# Recognizing a strand edge and its neighboring helices on a HicB-like antitoxin

A site that combines a strand edge, nonpolar helical surface and charges of both signs asks a partner to satisfy hydrogen bonding, packing and electrostatics at once. A bacterial HicB-like antitoxin domain-containing protein posed this problem for a 77-residue minibinder. All complexes described here were modeled, and the binding outcomes were predicted from them rather than measured.

Target sequence: MDIYYAIFSPDDDGWSVRFPDALSVNTCGETVEKSLEMAVDALSAIMVLGRKGREYEAPRPYVEIRKEAKQGELIFPVLPSEKAMDEYRPKKRINVMIPVDLLERVNEYVKTQEGLDRSRFICGAVERVLG

Starting binder: MENEFESRVFFNGRQVLFIFRESKEDAVEFLYRYLRRRYLGKEVKIEITRPDGSEVVLDARVGADENFREKLIEAAR

Here is the predicted structure of the unmutated complex.
């Protein structure tokens, strides 16, 4: 995943955020920290739901993005979140038969892994096989 | 472009989303998934331009339920 530079513009209620290379999304926040949180999520959404060449482009380097910033604006590198992108992916419920002993092993394993659940584990295993 | 649905979303008078989709179903799905996560419970204005150039404007409170999804479907029809 590539870094996109976001431009933070001060306004009366905090910060407005734009991505010169992903103009389809804008966000905001009352503080820089909240605005960054919102920016990571917005970028993650458009990377999953959008199309390259329509909602976003290949990211440009800092030296080019800074030319688009006005006096008083801030520039931050933003990386999409894998967790947020996974939450934006379309999903479908299905019914499958899994041996009870295997399912129990999966359930115990995911309990030991922060941020992992049964669905993500199964999807990860399928992706490793299918490539 | 001319054969796509164009959607814009405004929150507090500010454009927060601008997307293109090839079908009304894809446009609704994008809007629903994006809005329910980011703007749940907020008032938004949604402008959808159909491929023929006709436009529909929807002012709504964003929900995570079928009622909100149905409003998007009707607006995109």
């Amino acid at each position: 995943m590539d870094i996109y530079y976001a431009i933070f513009s001060p306004d009366d209620d905090g910060w407005s955020v734009r991505f010169p290379d992903a103009l389809s999304v804008n966000t905001c926040g009352e503080t820089v920290e909240k605005s960054l949180e919102m920016a990571v999520d917005a970028l993650s959404a458009i990377m999953v739901l959008g199309r390259k060449g329509r909602e976003y482009e290949a990211p440009r380097p800092y030296v080019e993005i800074r030319k688009e910033a006005k006096q008083g604006e801030l520039i931050f590198p933003v990386l999409p979140s894998e967790k947020a992108m996974d939450e934006y992916r379309p999903k479908k419920r299905i019914n499958v038969m899994i041996p009870v002993d295997l399912l129990e092993r999966v359930n115990e394993y995911v309990k030991t892994q922060e941020g992992l659940d049964r669905s993500r584990f199964i999807c990860g295993a399928v992706e490793r096989v299918l490539g | 472009m001319e054969n796509e649905f164009e959607s814009r979303v405004f929150f507090n008078g500010r454009q927060v989303l601008f997307i293109f989709r090839e079908s009304k179903e894809d446009a609704v799905e994008f809007l629903y998934r994006y809005l329910r996560r980011r703007y749940l419970g907020k008032e938004v204005k949604i402008e959808i331009t159909r491929p023929d150039g006709s436009e529909v404007v929807l002012d709504a409170r964003v929900g995570a339920d079928e009622n909100f999804r149905e409003k998007l479907i009707e607006a995109a029809r």

Initially, the binder's second strand paired with target S24 and N26, while its first helix lay against the target helix bearing D41, I46 and L49. Each step made one substitution in the parent, the best design up to that point.

## The helix face and the paired strand

In the model, F30->Y appeared to leave the binder far worse at binding the target. F30, on the first helix, had rested against target I46 and L49, whereas the variant could not be placed reliably. The added hydroxyl was probably costly to bury among nonpolar side chains.

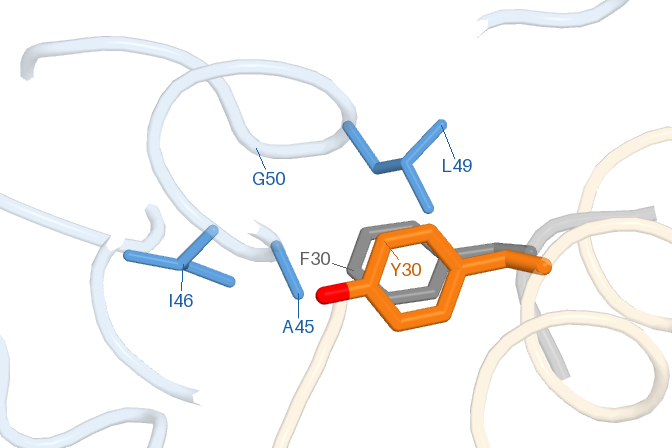
F30->Y beside target A45, I46, L49 and G50, with the old side chain gray, the new one orange and target residues blue. Each close-up shows one of several predicted models, with close polar atoms joined by dashes; the discussion ignores those that don't recur across predictions.

The L17->V variant's predicted affinity stayed about level with the parent's. This second-strand leucine had grazed target S24 and V25, and valine grazed only S24. A smaller nonpolar residue seemed adequate, but the parent was retained.

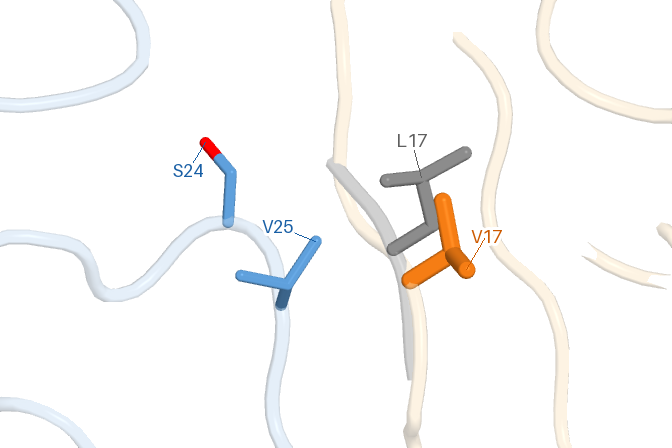
L17->V beside target S24 and V25.

Against the target, Y39->L made for a worse predicted binder. Y39, in a binder loop, had only brushed target N26, yet the variant found no dependable binding mode. So faint a contact did not explain the loss.

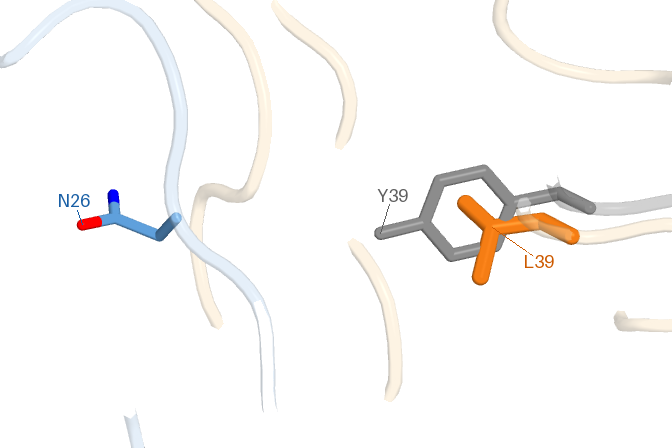
Y39->L beside target N26.

Compared with the parent, R14->K was computed to be equivalent and was not kept. Both side chains reached from the second strand to form a salt bridge with target D11 and a hydrogen bond to target S16, suggesting that either cation served.

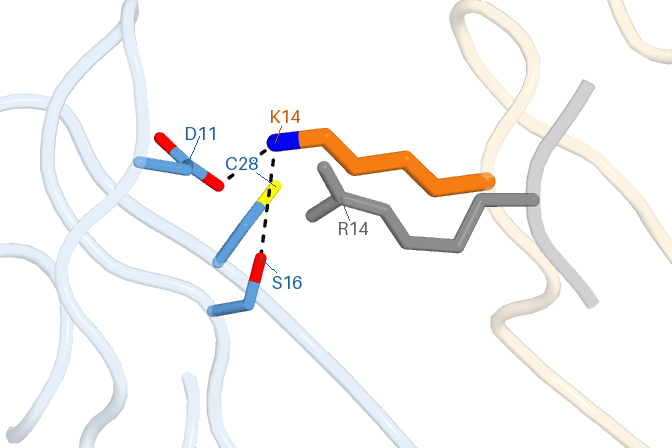
R14->K beside target D11, S16 and C28.

According to the prediction, F30->E made the binder worse at holding the target. Glutamate still met target L49 but gave up I46. Together with the tyrosine result, this suggested that the patch disfavored polar groups, whether charged or neutral.

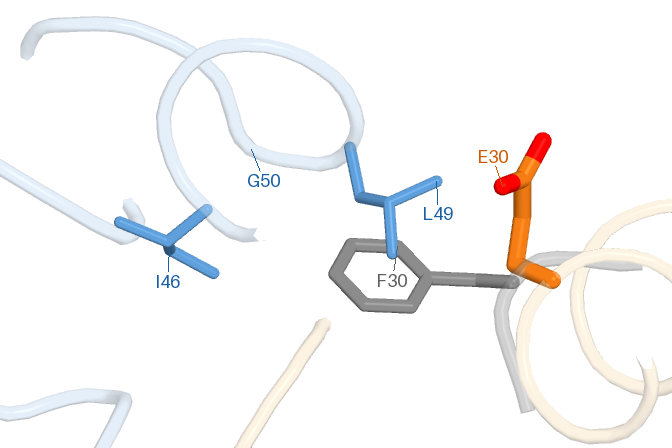
F30->E beside target I46, L49 and G50.

The Y34->V substitution spared predicted affinity, and the parent stood. The helix tyrosine had packed against target V25 and A45, while valine merely skimmed target L49 and Y88, and binder F30 lost target I46. The contacts did not show why this was tolerated.

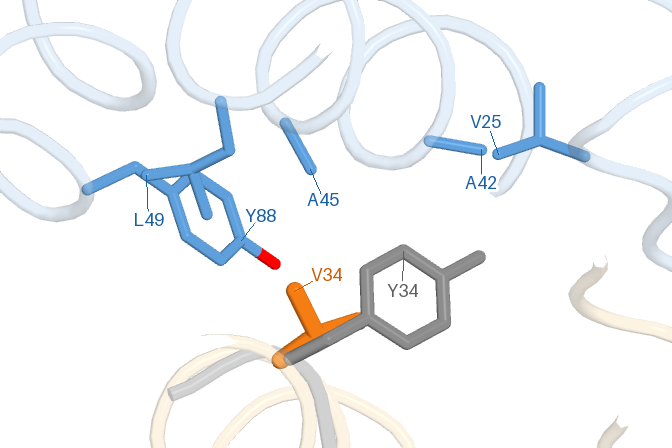
Y34->V beside target V25, A42, A45, L49 and Y88.

As modeled, L17->E appeared to leave the binder much poorer at binding. Leucine's light touch on target S24 and V25 gave way to a complex with no trustworthy arrangement. A carboxylate may have been hard to accommodate beside the paired strands, where water would be partly excluded.

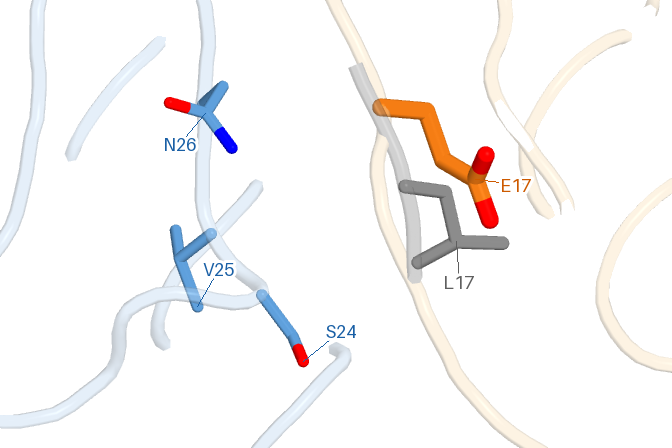
L17->E beside target S24, V25 and N26.

## The helix beside the target's C-terminal region

The R33->Y variant's predicted affinity rose above the parent's, and it became the new parent. Arginine had packed against target L49 and P90 and hydrogen-bonded to the backbone of Y88 and R89, but lay near the positive K91. Tyrosine preserved the packing and bonded to the K91 backbone, while binder D26 replaced E4 as the salt-bridge partner of target R51. Relief of charge repulsion plausibly contributed.

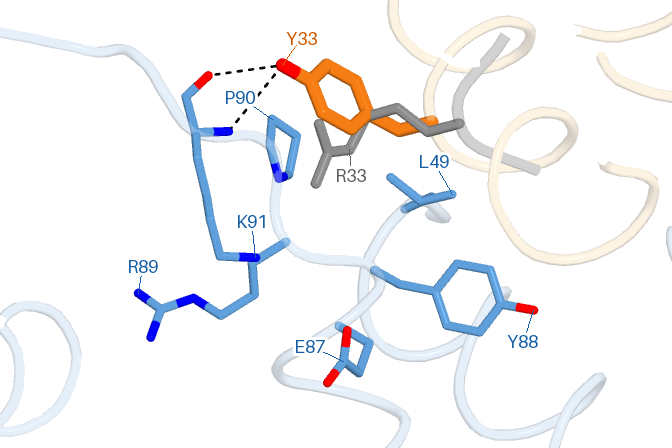
R33->Y beside target L49, E87, Y88, R89, P90 and K91.

Y33->E made for a weaker binder in the prediction. Tyrosine's contacts with target L49, P90 and K91 vanished, leaving glutamate only a glancing approach to target Y88. A charge complementary to K91 apparently could not replace the packing that both arginine and tyrosine supplied.

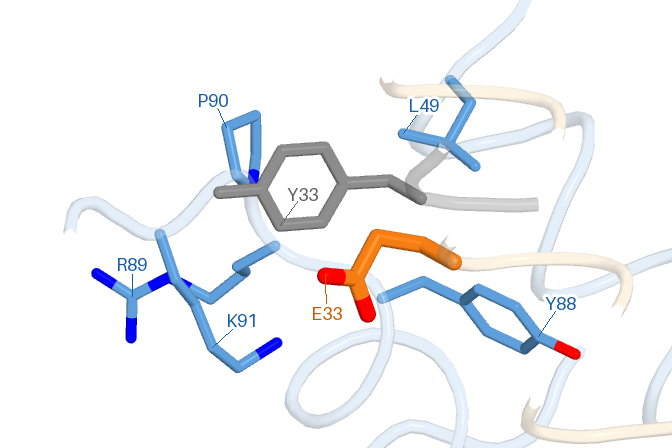
Y33->E beside target L49, Y88, R89, P90 and K91.

Set against the parent, Y34->I was computed to be worse. Here tyrosine covered target V25, A45 and L49, but isoleucine reached only A45, and the salt bridges from binder R21 and D26 were lost. Size alone could not account for this, because the smaller valine had been tolerated, although in a parent that still carried R33.

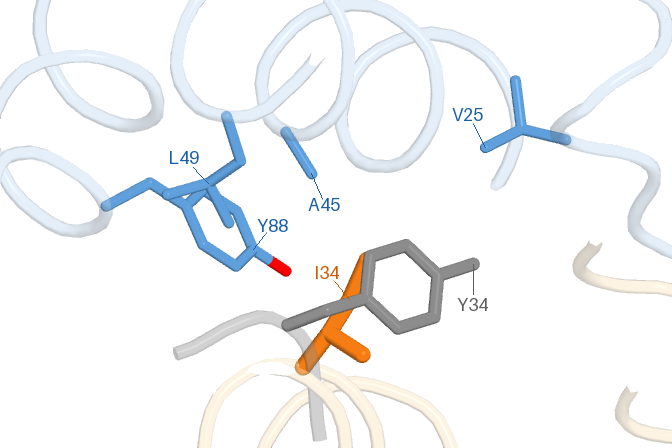
Y34->I beside target V25, A45, L49 and Y88.

## The strand edge and the end of the helix

By the prediction, V16->L made the binder worse at holding the target. Both residues made the same main-chain hydrogen bond from the second strand to target N26, so the local contact offered no explanation. Elsewhere, binder D26, F30 and Y33 lost contacts, hinting that the larger side chain altered how the helix sat.

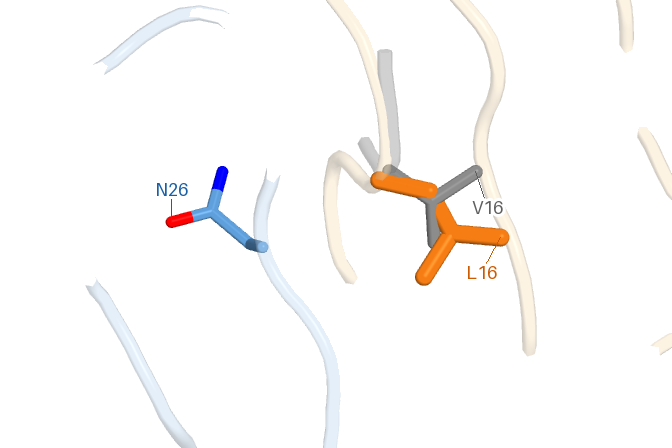
V16->L beside target N26.

The L17->N substitution severely compromised predicted affinity. Asparagine lightly touched target V25 and N26 in place of S24 and V25, and binder V16 and F18 lost their backbone pairing with the target. With valine tolerated and both polar replacements damaging, position 17 seemed to support the strand through its nonpolar character.

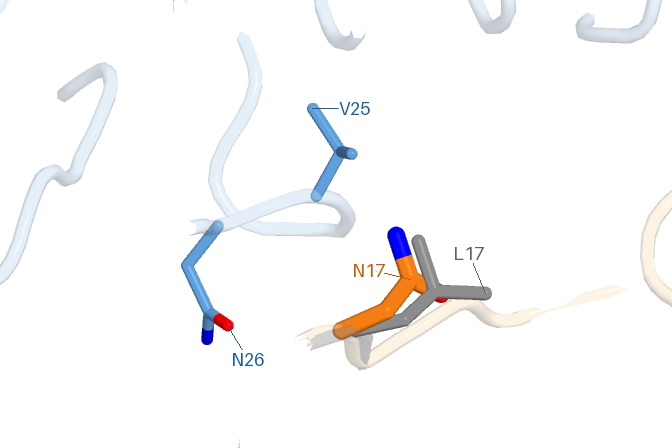
L17->N beside target V25 and N26, with the old binder laid onto the new pose.

In the model, R38->M appeared to leave the binder less able to bind. From the end of the first helix, arginine had formed a salt bridge with target D41 and hydrogen bonds to target T27 and the backbone of target M38. Methionine offered only packing, against target M38, D41 and A42, which presumably did not repay the lost polar bonds.

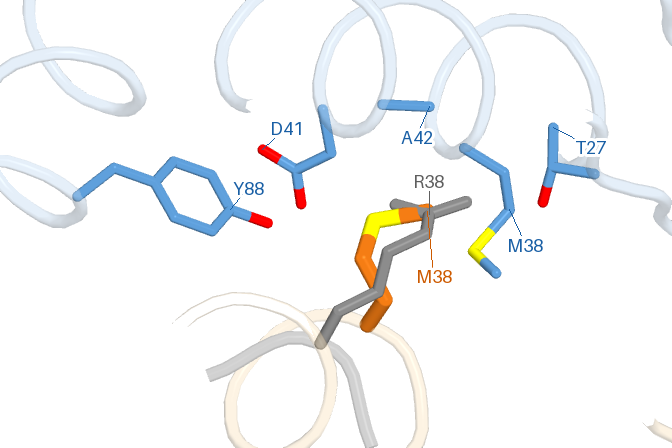
Binder R38->M beside target T27, M38, D41, A42 and Y88.

## The binder's loops

The S23->T variant's expected affinity remained level with the parent's, and it was not adopted. Neither serine nor threonine made lasting contact with the target from this loop, consistent with a conservative change outside the interface.

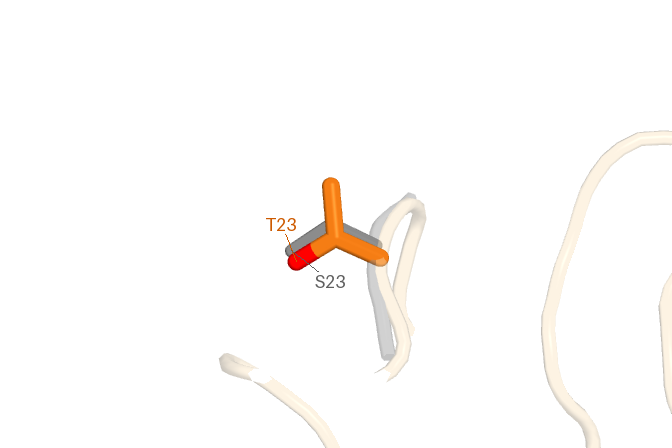
S23->T, with no target residue close enough to be drawn.

Against the target, E4->K made for a far better predicted binder, which became the parent. The loop glutamate had formed a salt bridge with target R54, whereas lysine had no steady partner. The binder shifted and its strand changed register: F18 left target S24 and took over the backbone pairing with target N26 from V16, which now bonded to target T27. Reversing the charge may have released a tether to R54 and allowed a more favorable alignment.

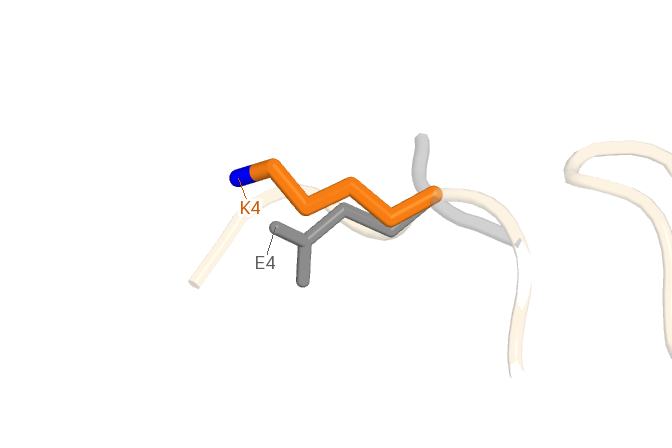
E4->K, with the old binder laid onto the new pose and no target residue close enough to be drawn.

## Along the second strand

Relative to the parent, Q15->P was computed to be better and was carried forward. Glutamine had scarcely reached target C28, while proline packed against it, and binder R14 and V16 gained packing with target E30 and M38, respectively. Proline often disrupts strands, but here its rigid ring may have suited the local backbone while adding nonpolar contact.

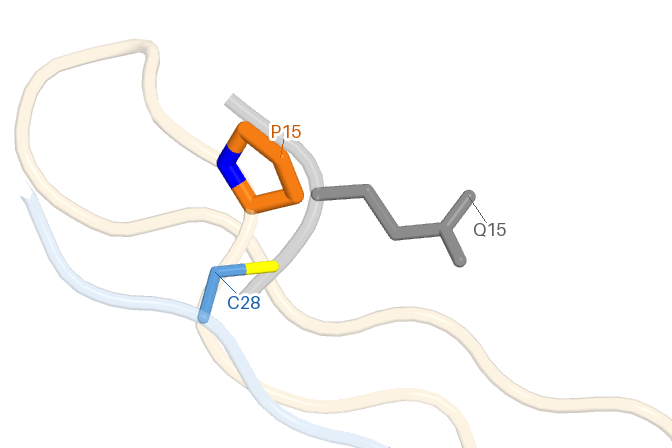
Q15->P beside target C28.

According to the prediction, R21->N made the binder far worse at holding the target. Despite lying near the positive target R51, arginine had formed a salt bridge with target E55 and a hydrogen bond to the backbone of target L49. Asparagine held no persistent contact, probably lacking both the reach and the charge.

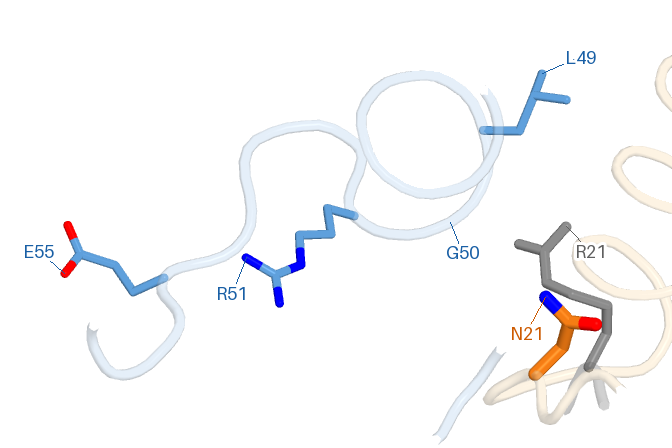
R21->N beside target L49, G50, R51 and E55.

The F18->W substitution left predicted affinity essentially intact and was not kept. Both rings lay against target N26, and the backbone hydrogen bond to that residue persisted, so the extra aromatic surface seemed to add nothing.

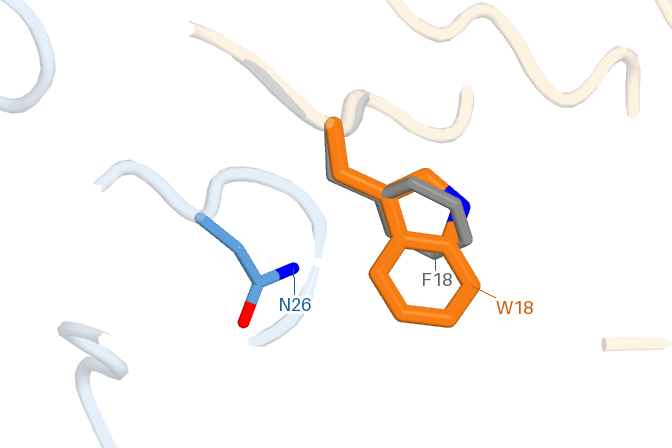
F18->W beside target N26.

In the model, F18->S appeared to leave binding no better or worse, and the parent stood. Serine kept the backbone pairing with target N26 and exchanged ring packing for a side-chain hydrogen bond to it. Tolerance of both large and small residues suggested that this position worked mainly through its backbone.

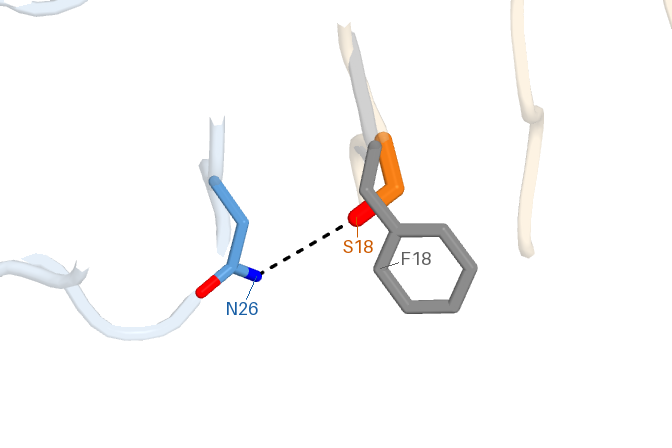
F18->S beside target N26.

## The interface as a whole

The best design combined E4->K + Q15->P + R33->Y. Its interface was modeled with confidence, and it was predicted to bind far better than the starting binder.

Final binder: MENKFESRVFFNGRPVLFIFRESKEDAVEFLYYYLRRRYLGKEVKIEITRPDGSEVVLDARVGADENFREKLIEAAR

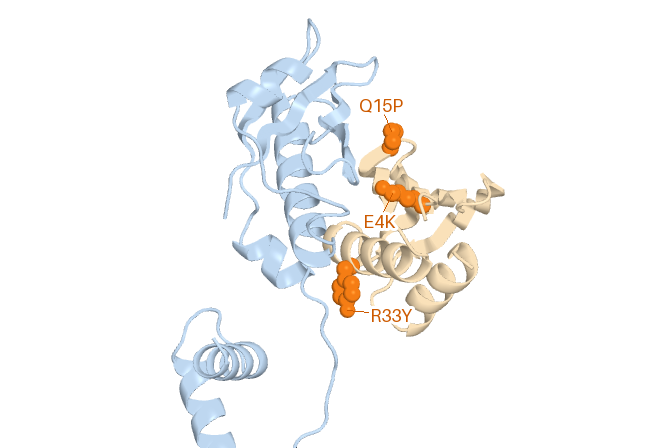
The final complex, with the target pale blue, the binder pale orange and the side chains that differ from the start as orange spheres.

The predictions favored a binder strand whose F18 and F20 backbones paired with target N26 and S24, a register that appeared when lysine replaced glutamate at binder position 4. Along that strand they favored proline at 15 against target C28, valine over leucine at 16, a nonpolar residue at 17 and arginine at 21 reaching target E55. Position 18 accepted very different side chains.

On the binder's helix, they favored phenylalanine at 30 against target I46 and L49, tyrosine at 33 against target P90, and arginine at 38, which joined the untested R37 in pairing with target D41. Tyrosine remained the safest choice at 34. The changes to avoid were polar groups at 17 or 30, glutamate at 33, isoleucine at 34, leucine at 39 and neutral replacements for the arginines at 21 and 38, although all but position 21 were tested before the register changed.